# Ranking antibody variants against a Yokenella regensburgei toxin

The target is a toxin from Yokenella regensburgei: MDAIFVELPPFERSRALYLSDERFRELQIVLLQNPHAGEVIQHTGGLRKLRFKDVMRGKGTHGGLRIIYYWWQQRMQFLLFTLYNKNEMTDLTKEQCQVLAQLLRQRVRGL

The starting antibody Fv, with heavy (HC) and light (LC) chains each numbered sequentially: VH: QVQLVQSGAEVKKPGASVKVSCKAFGYGFTGDYIHWVRQAPGQGLEWVGWIAPGNGKTNYAQKFQGRVTMTRDTSISTAYMELSRLRSDDTAVYYCARLDIITDSLGIWGQGTMVTVSS VL: DIQMTQSPSSVSASVGDRVTIACRASESIDLDLNWYQQRPGKAPQLLIYAASLLQSGVPSRFSGSGSGTDFTLTINSLQPEDFATYYCQQDPSQRFTFGGGTKLEIK

This is the structural model for those sequences.
């Protein structure tokens, strides 16, 4: 499957902090193999949260990235909204989900 | 409830250094970036740099490379900006601000710290 | 670094007027533009993020539009508290740039 990965600025900035190029390529492969791998985030219009663990040794206590993305099937695009480390940030609040929903609508519907 | 509180005004001579603190309240300090923005009297806003408090990584505006150091102490939820080899044109109000990693915007600002550099 | 150019540098207007402030990026920044208000002697406050989305608590008389290189902040029916300086700001990646500011003065 051919698809384009579009990094929104929050994702791009945070990727530089948390993911090597090799780890990002691994993330892309996971999504290409299963665009629906992440759980749907309710009330966002279809955003998904993927738990991207570093199951390699040495990351047992501090692993656990959360990747917030949308699979835009009509355009064959993954929109990568943001990512965060579970150990450094609490889970998304309802307000944050509402903001994400607005950002998604702006990008997809307000083209 | 969420706020950033900065250290008090400083008066310095040219060639000295200044270290401004920014203490965070009401949120998880390590989850969002802290930016530093300055404003000379009567002038616009100028970005100085950011620090990611979770891992200490920084990014500085090229103008300040070699003169600015940003650090943090996560045990007291405090970010610091140190500017060395001060010149009179470093006279400004220095703000810290929190970057929201969802909106990519500076939604919470400190009250500002006036740094005056005069001989 | 991307340069942000605001125009006009100042504008005089009356309460009740509609005012438009422009911001131009030296290269495309898609929708990655924020607007801030700064009242005299105060820290800046976020008004609009992602070009057109209002921050919580911001009155609906403020609106943002544009994409790519050309962006606009509009204030419908100016109120006395709206006389301030307005800054656009971009962050497409790692580094931030502010526009030069637009001072909105009472006529």
């Amino acid at each position: 499957m051919d698809a384009i990965f579009v990094e929104l600025p929050p994702f791009e900035r945070s990727r530089a902090l948390y993911l090597s190029d090799e780890r990002f390529r691994e993330l892309q492969i996971v999504l290409l193999q299963n665009p629906h791998a992440g759980e749907v985030i309710q009330h966002t219009g279809g955003l998904r949260k993927l738990r991207f663990k570093d199951v390699m040794r040495g990351k047992g206590t501090h692993g656990g990235l959360r990747i917030i993305y949308y699979w835009w099937q009509q355009r064959m695009q993954f929109l990568l909204f943001t990512l965060y480390n579970k150990n450094e940030m609490t889970d998304l609040t309802k307000e944050q989900c509402q903001v994400l929903a607005q950002l998604l609508r702006q990008r997809v519907r307000g083209l | 409830q969420v706020q950033l509180v900065q250290s008090g005004a400083e008066v310095k001579k040219p060639g000295a250094s200044v270290k401004v603190s920014c203490k965070a309240f009401g949120y998880g300090f390590t989850g969002d970036y802290i930016h530093w923005v300055r404003q000379a009297p009567g002038q616009g806003l100028e970005w100085v740099g950011w620090i990611a408090p979770g891992n200490g990584k920084t990014n500085y505006a090229q103008k300040f490379q070699g003169r600015v150091t940003m650090t943090r102490d996560t045990s007291i939820s405090t970010a610091y900006m140190e500017l060395s080899r001060l010149r009179s044109d470093d006279t400004a109000v220095y703000y810290c601000a929190r970057l929201d990693i969802i909106t990519d915007s500076l939604g919470i600002w400190g009250q500002g710290t006036m740094v005056t550099v005069s001989s | 670094d991307i340069q942000m150019t605001q125009s006009p540098s100042s504008v005089s207007a009356s309460v009740g007027d509609r005012v438009t402030i422009a911001c131009r990026a030296s290269e495309s920044i898609d929708l990655d533009l924020n607007w801030y208000q700064q009242r005299p002697g105060k820290a800046p406050q976020l008004l609009i993020y992602a070009a057109s989305l209002l921050q919580s608590g911001v009155p609906s008389r403020f609106s943002g539009s544009g994409s790519g290189t050309d962006f606009t902040l509009t204030i419908n029916s100016l109120q006395p508290e709206d006389f301030a300086t307005y800054y656009c700001q971009q962050d497409p990646s790692q580094r931030f740039t502010f526009g030069g500011g637009t001072k909105l003065e009472i006529k």

All structures and effects on binding described here come from a prediction model, and none from laboratory measurement.

## Round 1: LC L to A at position 31 and L to I at position 53

This pair of leucine replacements is predicted to diminish binding sharply. In the starting design, which serves as the first template, LC L31 rests against target Q106, and LC L53 lies across target Q102, L103 and Q106.

Alanine shortens one side chain and isoleucine moves the other's branch toward the backbone, so both may fit this helix less well. The variant has no reliable pose in which to check that idea, and the template stays.

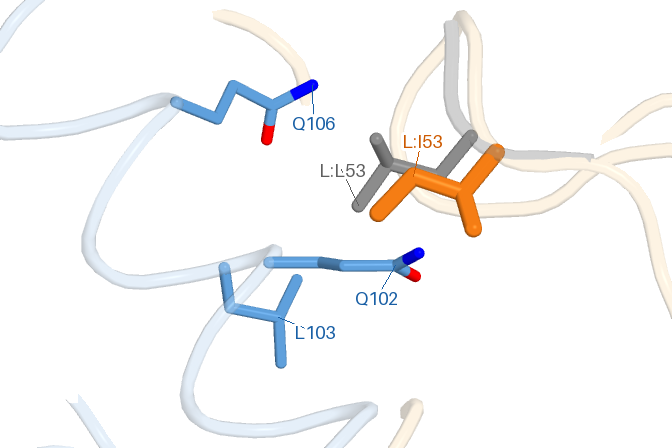
LC L to I at position 53 beside target Q102, L103 and Q106, with the old side chain gray, the new one orange and target residues blue. Throughout, dashed lines are the polar contacts of just the one model drawn; only those that persist from model to model count as bonds in the text.

## Round 2: LC D to I at position 32, L to Q at position 53 and P to M at position 92

With these three replacements, the modelled interface deteriorates severely. In the template, LC D32 touches target P9 and forms a salt bridge with target R107, while LC P92 only grazes the toxin.

Isoleucine cannot supply that charge pair, and glutamine makes LC position 53 more polar. Either could matter, but the model cannot place the variant with confidence. None of the three is kept.

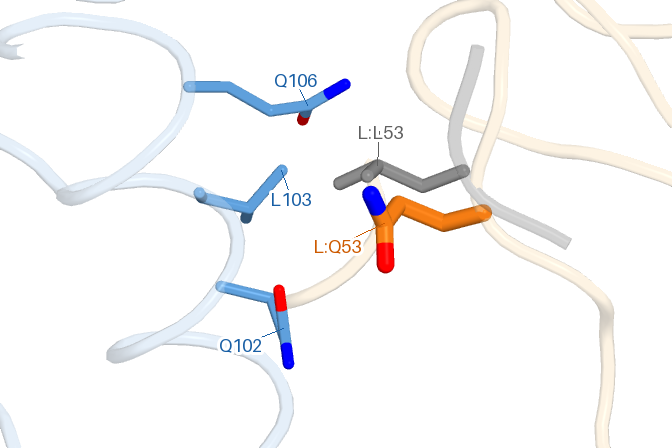
LC L to Q at position 53, with target Q102, L103 and Q106.

## Round 3: HC G to V at position 31 and T to R at position 103

Valine and arginine together are predicted to boost binding. HC G31 offers only a backbone hydrogen bond to target E88, whereas valine packs against target E88 and M89. HC T103 hardly reaches target V99, but the longer arginine lies along it and forms a salt bridge with target E95. Elsewhere, HC A52 meets target L17.

Both larger side chains appear to reach underused surface, so neither can take sole credit. This variant becomes the template.

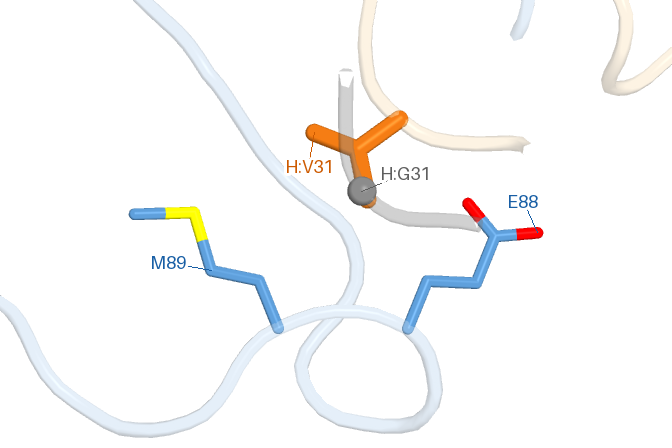
HC G to V at position 31, with target E88 and M89.

## Round 4: HC G to R at position 54

The modelled interface improves when arginine replaces this glycine. HC G54 has no lasting contact with the toxin. Arginine leans on target Y18 and forms salt bridges with target D54 and E88, suggesting that a long, positive side chain suits this acidic patch.

HC T30 also gains a hydrogen bond to target E88, while HC A52 leaves target L17. The arginine is carried forward.

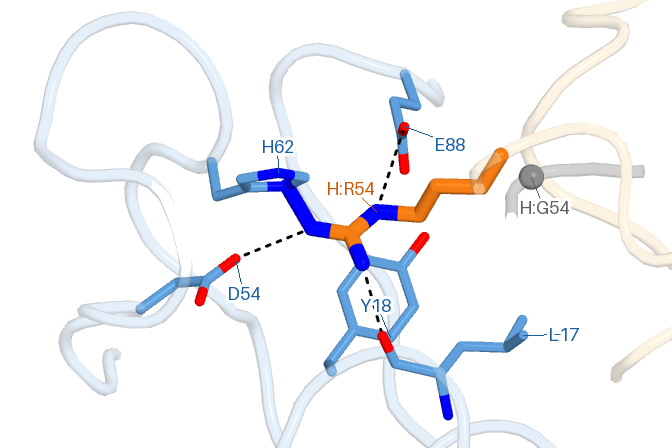
HC G to R at position 54, among target L17, Y18, D54, H62 and E88.

## Round 5: HC G to T at position 28, LC P to R at position 92 and LC Q to D at position 94

Predicted binding rises with this combination. All three original residues merely brush the toxin. Now HC T28 packs against target E88, and LC D94 pairs its negative charge with target R13, while LC R92 remains marginal. HC Y33 gains a hydrogen bond to target S14, although LC S93 loses its backbone bond to target R13.

The added packing and charge pairing are plausible causes, but neither is tested alone. All three replacements enter the template.

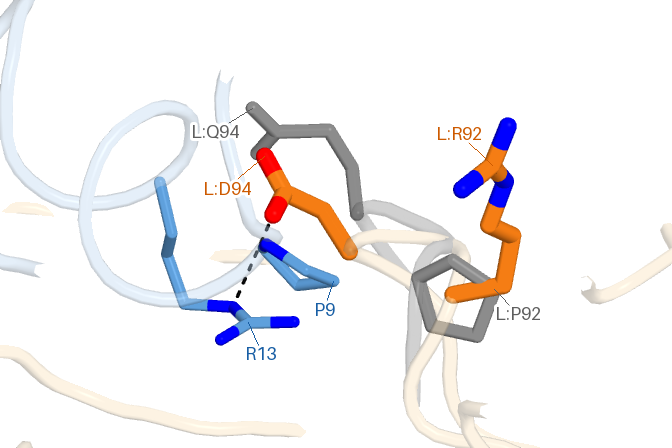
LC P to R at position 92 and Q to D at position 94, with target P9 and R13.

## Round 6: HC Y to K at position 33, HC R to H at position 103 and LC L to Y at position 31

These replacements are predicted to diminish binding greatly, and all are dropped. No dependable pose emerges, leaving only the old contacts as clues.

HC Y33 packs against target R13 and L17, so lysine would remove a ring and put a positive charge near another. Histidine is shorter than arginine and mostly neutral, probably a poor partner for target E95. Tyrosine may crowd target Q106, where LC L31 sits.

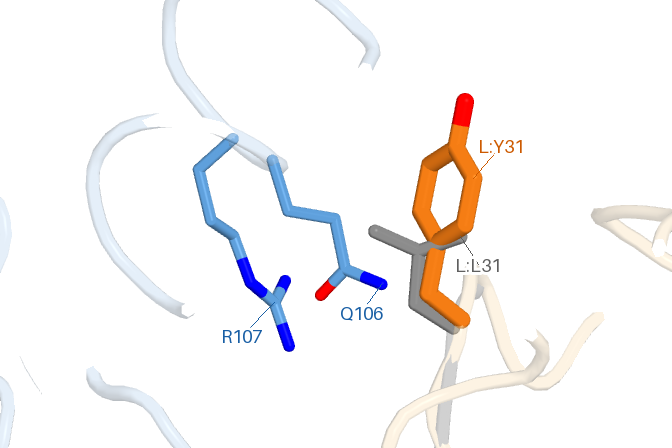
LC L to Y at position 31, laid onto the template's pose near target Q106 and R107.

## Round 7: LC S to R at position 56

Arginine here leaves predicted binding essentially unchanged. LC S56 scarcely contacts target E95, while arginine forms a salt bridge with it, and HC T28 gains a hydrogen bond to the backbone of target E88.

Target E95 already pairs with HC R103 in the template, which may be why a second partner adds little. The template keeps serine.

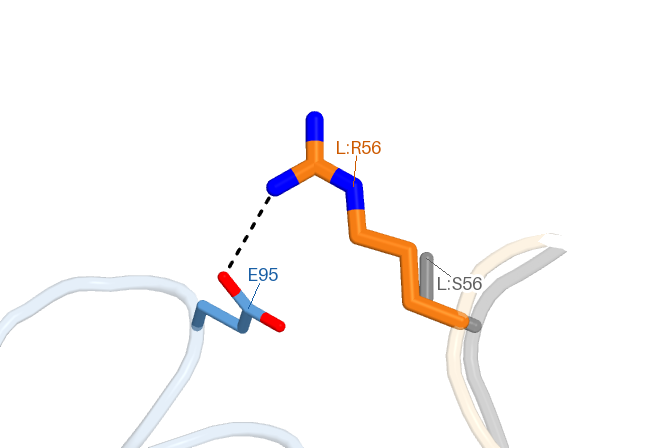
LC S to R at position 56, with target E95.

## Round 8: LC Y to V at position 49

The modelled interface deteriorates sharply with valine at this framework position. LC Y49 packs against target V99 and hydrogen bonds to target Q102, but valine holds no steady contact. HC I102 also loses target V99, and HC Y33 loses its bond to target S14.

Valine seems too short to reach the helix, and the effect spreads to the other chain. Tyrosine stays.

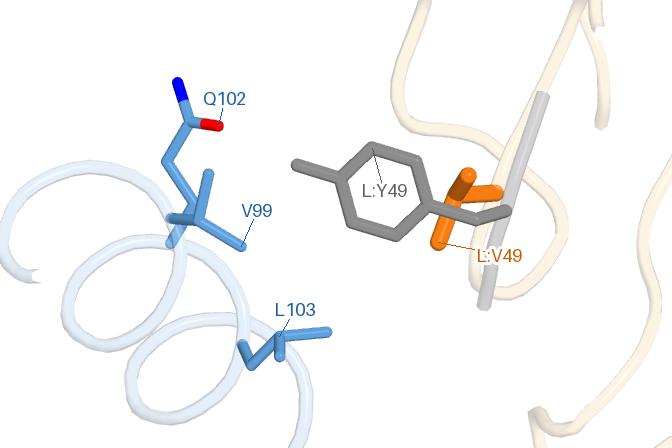
LC Y to V at position 49, with target V99, Q102 and L103.

## Round 9: HC R to Y at position 54 and LC L to K at position 53

A large drop in predicted binding follows this pair, so the template stands. HC R54 lies against target Y18, bonds to the backbone of target L17 and pairs with target E88. Tyrosine lacks the charge for that pairing, while lysine introduces a charge where LC L53 covers target L103.

The variant's placement is too uncertain to show which change matters more.

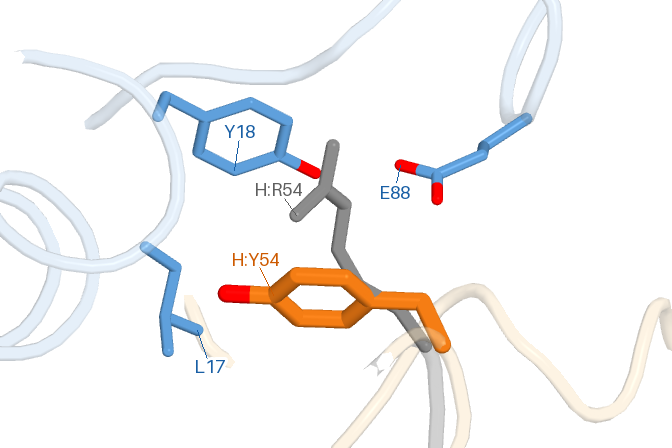
HC R to Y at position 54, overlaid on the template's pose with target L17, Y18 and E88.

## Round 10: HC V to N at position 31 and R to W at position 54

Asparagine and tryptophan are together predicted to diminish binding substantially. HC N31 retains valine's contact with target M89 and adds hydrogen bonding to target T90. HC W54 packs against target L17, E88 and M89 and bonds to target Y18.

However, the salt bridge to target E88 disappears, as do the hydrogen bonds from HC Y33 to target R13 and S14. The new contacts apparently fail to repay those losses, and neither replacement is kept.

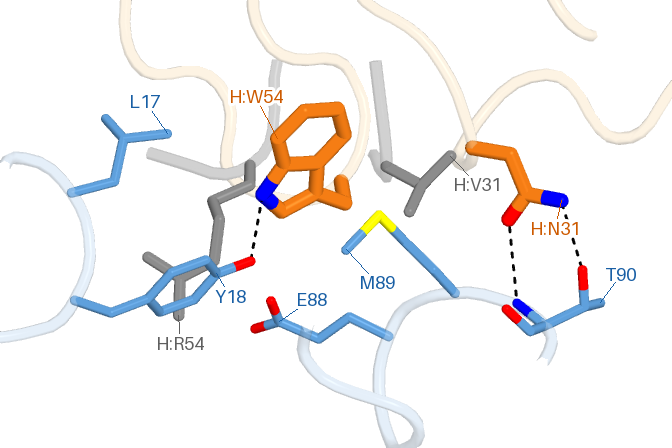
HC R to W at position 54 and V to N at position 31, with target L17, Y18, E88, M89 and T90.

## Round 11: HC D to E at position 104

Lengthening this acidic side chain makes the modelled interface deteriorate severely. HC D104 touches target P10 and forms a salt bridge with target R13. Glutamate preserves both and adds packing against target P9 and R13.

Yet HC I101 loses its backbone hydrogen bond to target T82, and contacts with target S14 and L17 slip. The extra methylene may push the loop out of place in a tight space. The template is unchanged.

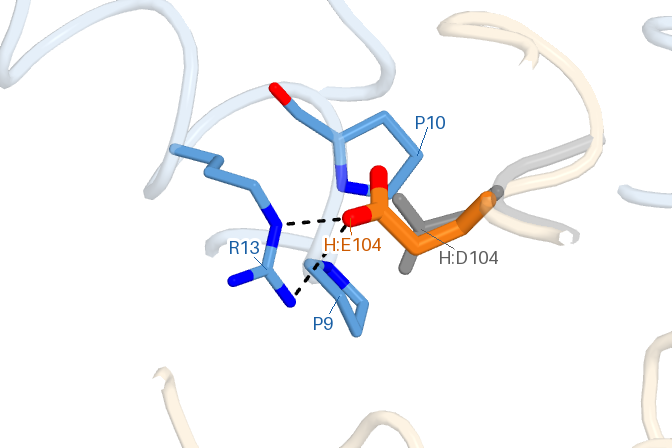
HC D to E at position 104, with target P9, P10 and R13.

## Round 12: HC D to G at position 104

Glycine at the same position is predicted to boost binding. It gives up the salt bridge and only skims target P10 and R13. Meanwhile, LC S93 regains its backbone bond to target R13, HC T28 bonds to the backbone of target E88, and HC R54 packs against target L17. HC A52 and K57 leave that leucine, and HC Y33 loses target S14.

With glycine ahead of aspartate and glutamate far behind, room or flexibility appears to count for more than charge here. HC G104 joins the template.

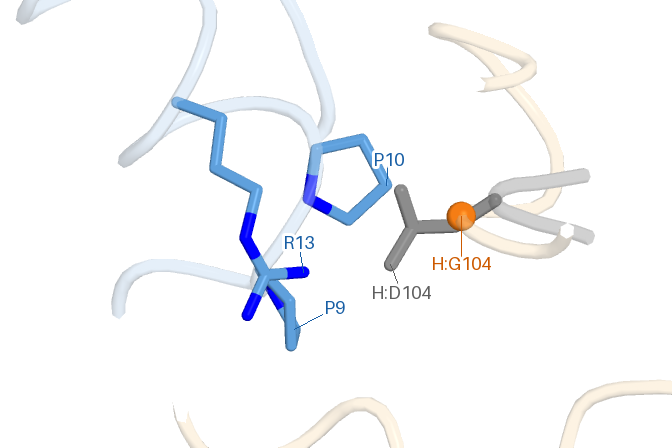
HC D to G at position 104, with target P9, P10 and R13.

## Round 13: HC R to L at position 103

Predicted binding falls steeply with leucine. It keeps arginine's contact with target V99 and adds target Q96, but cannot form the salt bridge to target E95. The antibody shifts on the toxin, and the backbone of HC I101 bonds to target R13 instead of T82.

The charge pair probably helps hold this loop in register in a way that nonpolar packing does not. Arginine remains.

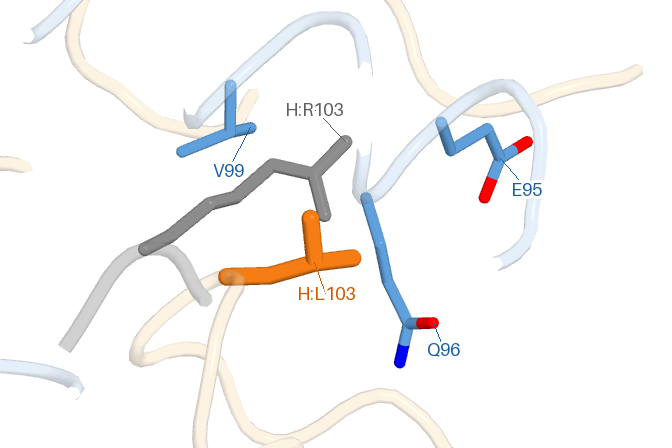
HC R to L at position 103, with target E95, Q96 and V99.

## Round 14: LC Y to W at position 49 and L to K at position 53

The modelled interface deteriorates with these two replacements. LC W49 covers target V99 and L103 but lacks tyrosine's hydrogen bond to target Q102. LC K53 keeps target Q106 and bonds to the backbone of target L111, abandoning leucine's packing on target Q102 and L103. HC L99 also loses target R13.

A poorer fit along the helix is a likely cause, though the two effects cannot be separated. Neither is adopted.

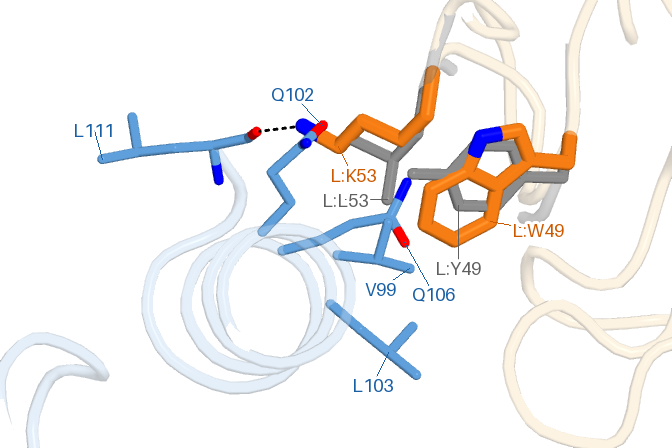
LC Y to W at position 49 and L to K at position 53, with target V99, Q102, L103, Q106 and L111.

## Round 15: HC N to W at position 55

Tryptophan here is predicted to diminish binding greatly. HC N55 lightly touches target A16 and L17, and tryptophan adds a hydrogen bond to the latter's backbone. Farther away, LC D91 gains a salt bridge with target R13, and HC I101 meets target P10 but loses its backbone bond to target T82.

That bond also breaks in rounds 11 and 13, hinting that the bulky ring disturbs how the antibody sits. Asparagine is retained.

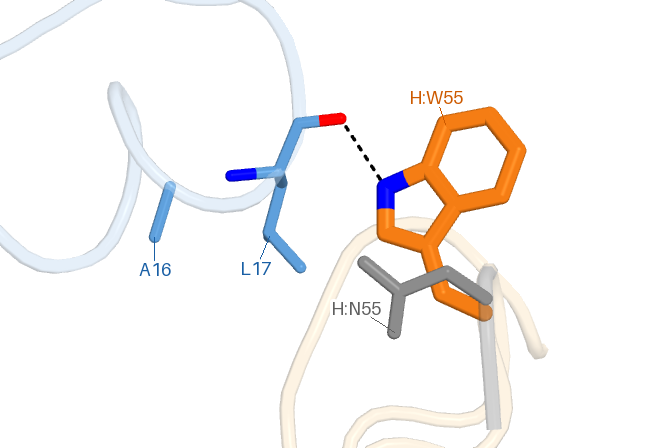
HC N to W at position 55, with target A16 and L17.

## Round 16: HC V to K at position 31, LC Y to F at position 49 and LC S to Q at position 93

The modelled interface holds about level with this trio. HC K31 touches target E88, as valine does, and also target M89. LC F49 keeps target V99 and trades the hydrogen bond to target Q102 for packing on target L103. LC Q93 preserves the backbone bond to target R13.

These positions seem to tolerate replacements that maintain their main contacts, although gains and losses could be cancelling. The template stays.

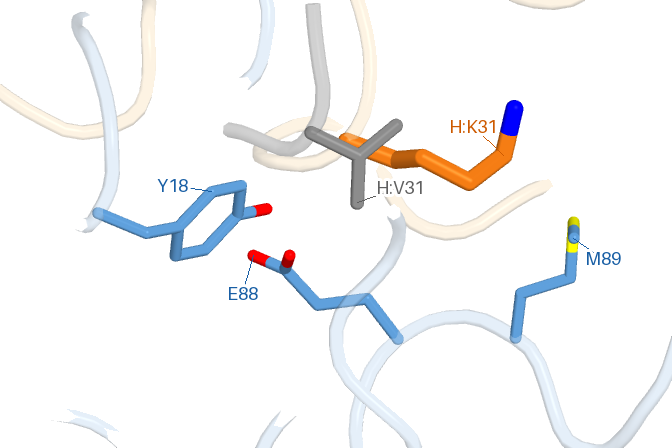
HC V to K at position 31, with target Y18, E88 and M89.

## The resulting design

The best design is the template from round 12, predicted to bind far better than the start. It carries HC T28, V31, R54, R103 and G104, with LC R92 and D94.

Its sequence is: VH: QVQLVQSGAEVKKPGASVKVSCKAFGYTFTVDYIHWVRQAPGQGLEWVGWIAPRNGKTNYAQKFQGRVTMTRDTSISTAYMELSRLRSDDTAVYYCARLDIIRGSLGIWGQGTMVTVSS VL: DIQMTQSPSSVSASVGDRVTIACRASESIDLDLNWYQQRPGKAPQLLIYAASLLQSGVPSRFSGSGSGTDFTLTINSLQPEDFATYYCQQDRSDRFTFGGGTKLEIK

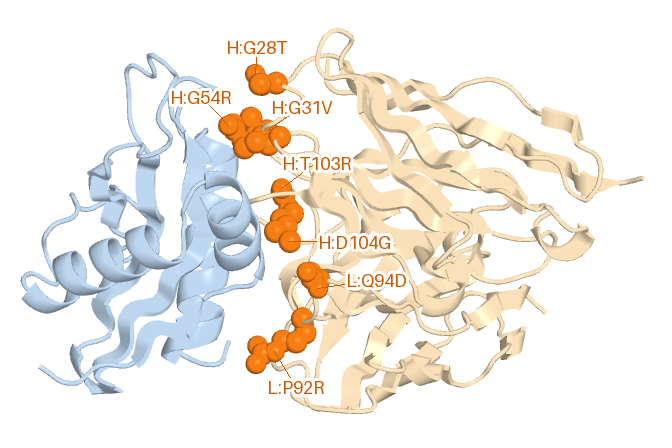
The whole final complex, with the target pale blue, the binder pale orange and side chains that differ from the start as orange spheres.

## What this target wants from a binder

The predictions favor long, positive side chains at two acidic sites: HC R54 by target E88 and Y18, and HC R103 by target E95 and V99. HC T28 and V31 add packing on target E88, though each is favored only in combination. Nonpolar HC I101 and I102 cover target M89, V99 and L100, and the neighboring HC position 104 fares best as glycine. Target R13 is surrounded by HC Y33, HC L99 and LC F96.

Along the helix from target V99 to R107, the favored designs have tyrosine or perhaps phenylalanine at LC position 49, leucines at LC positions 31 and 53, and aspartates at LC positions 30 and 32 facing target R107. Evidence for these leucines and aspartates is indirect, since none is replaced alone.

The predictions argue against removing either HC arginine, shrinking LC Y49 to valine, or placing glutamate at HC position 104 or tryptophan at HC position 55. They also disfavor variants that gain local contacts while losing the backbone hydrogen bond between HC I101 and target T82.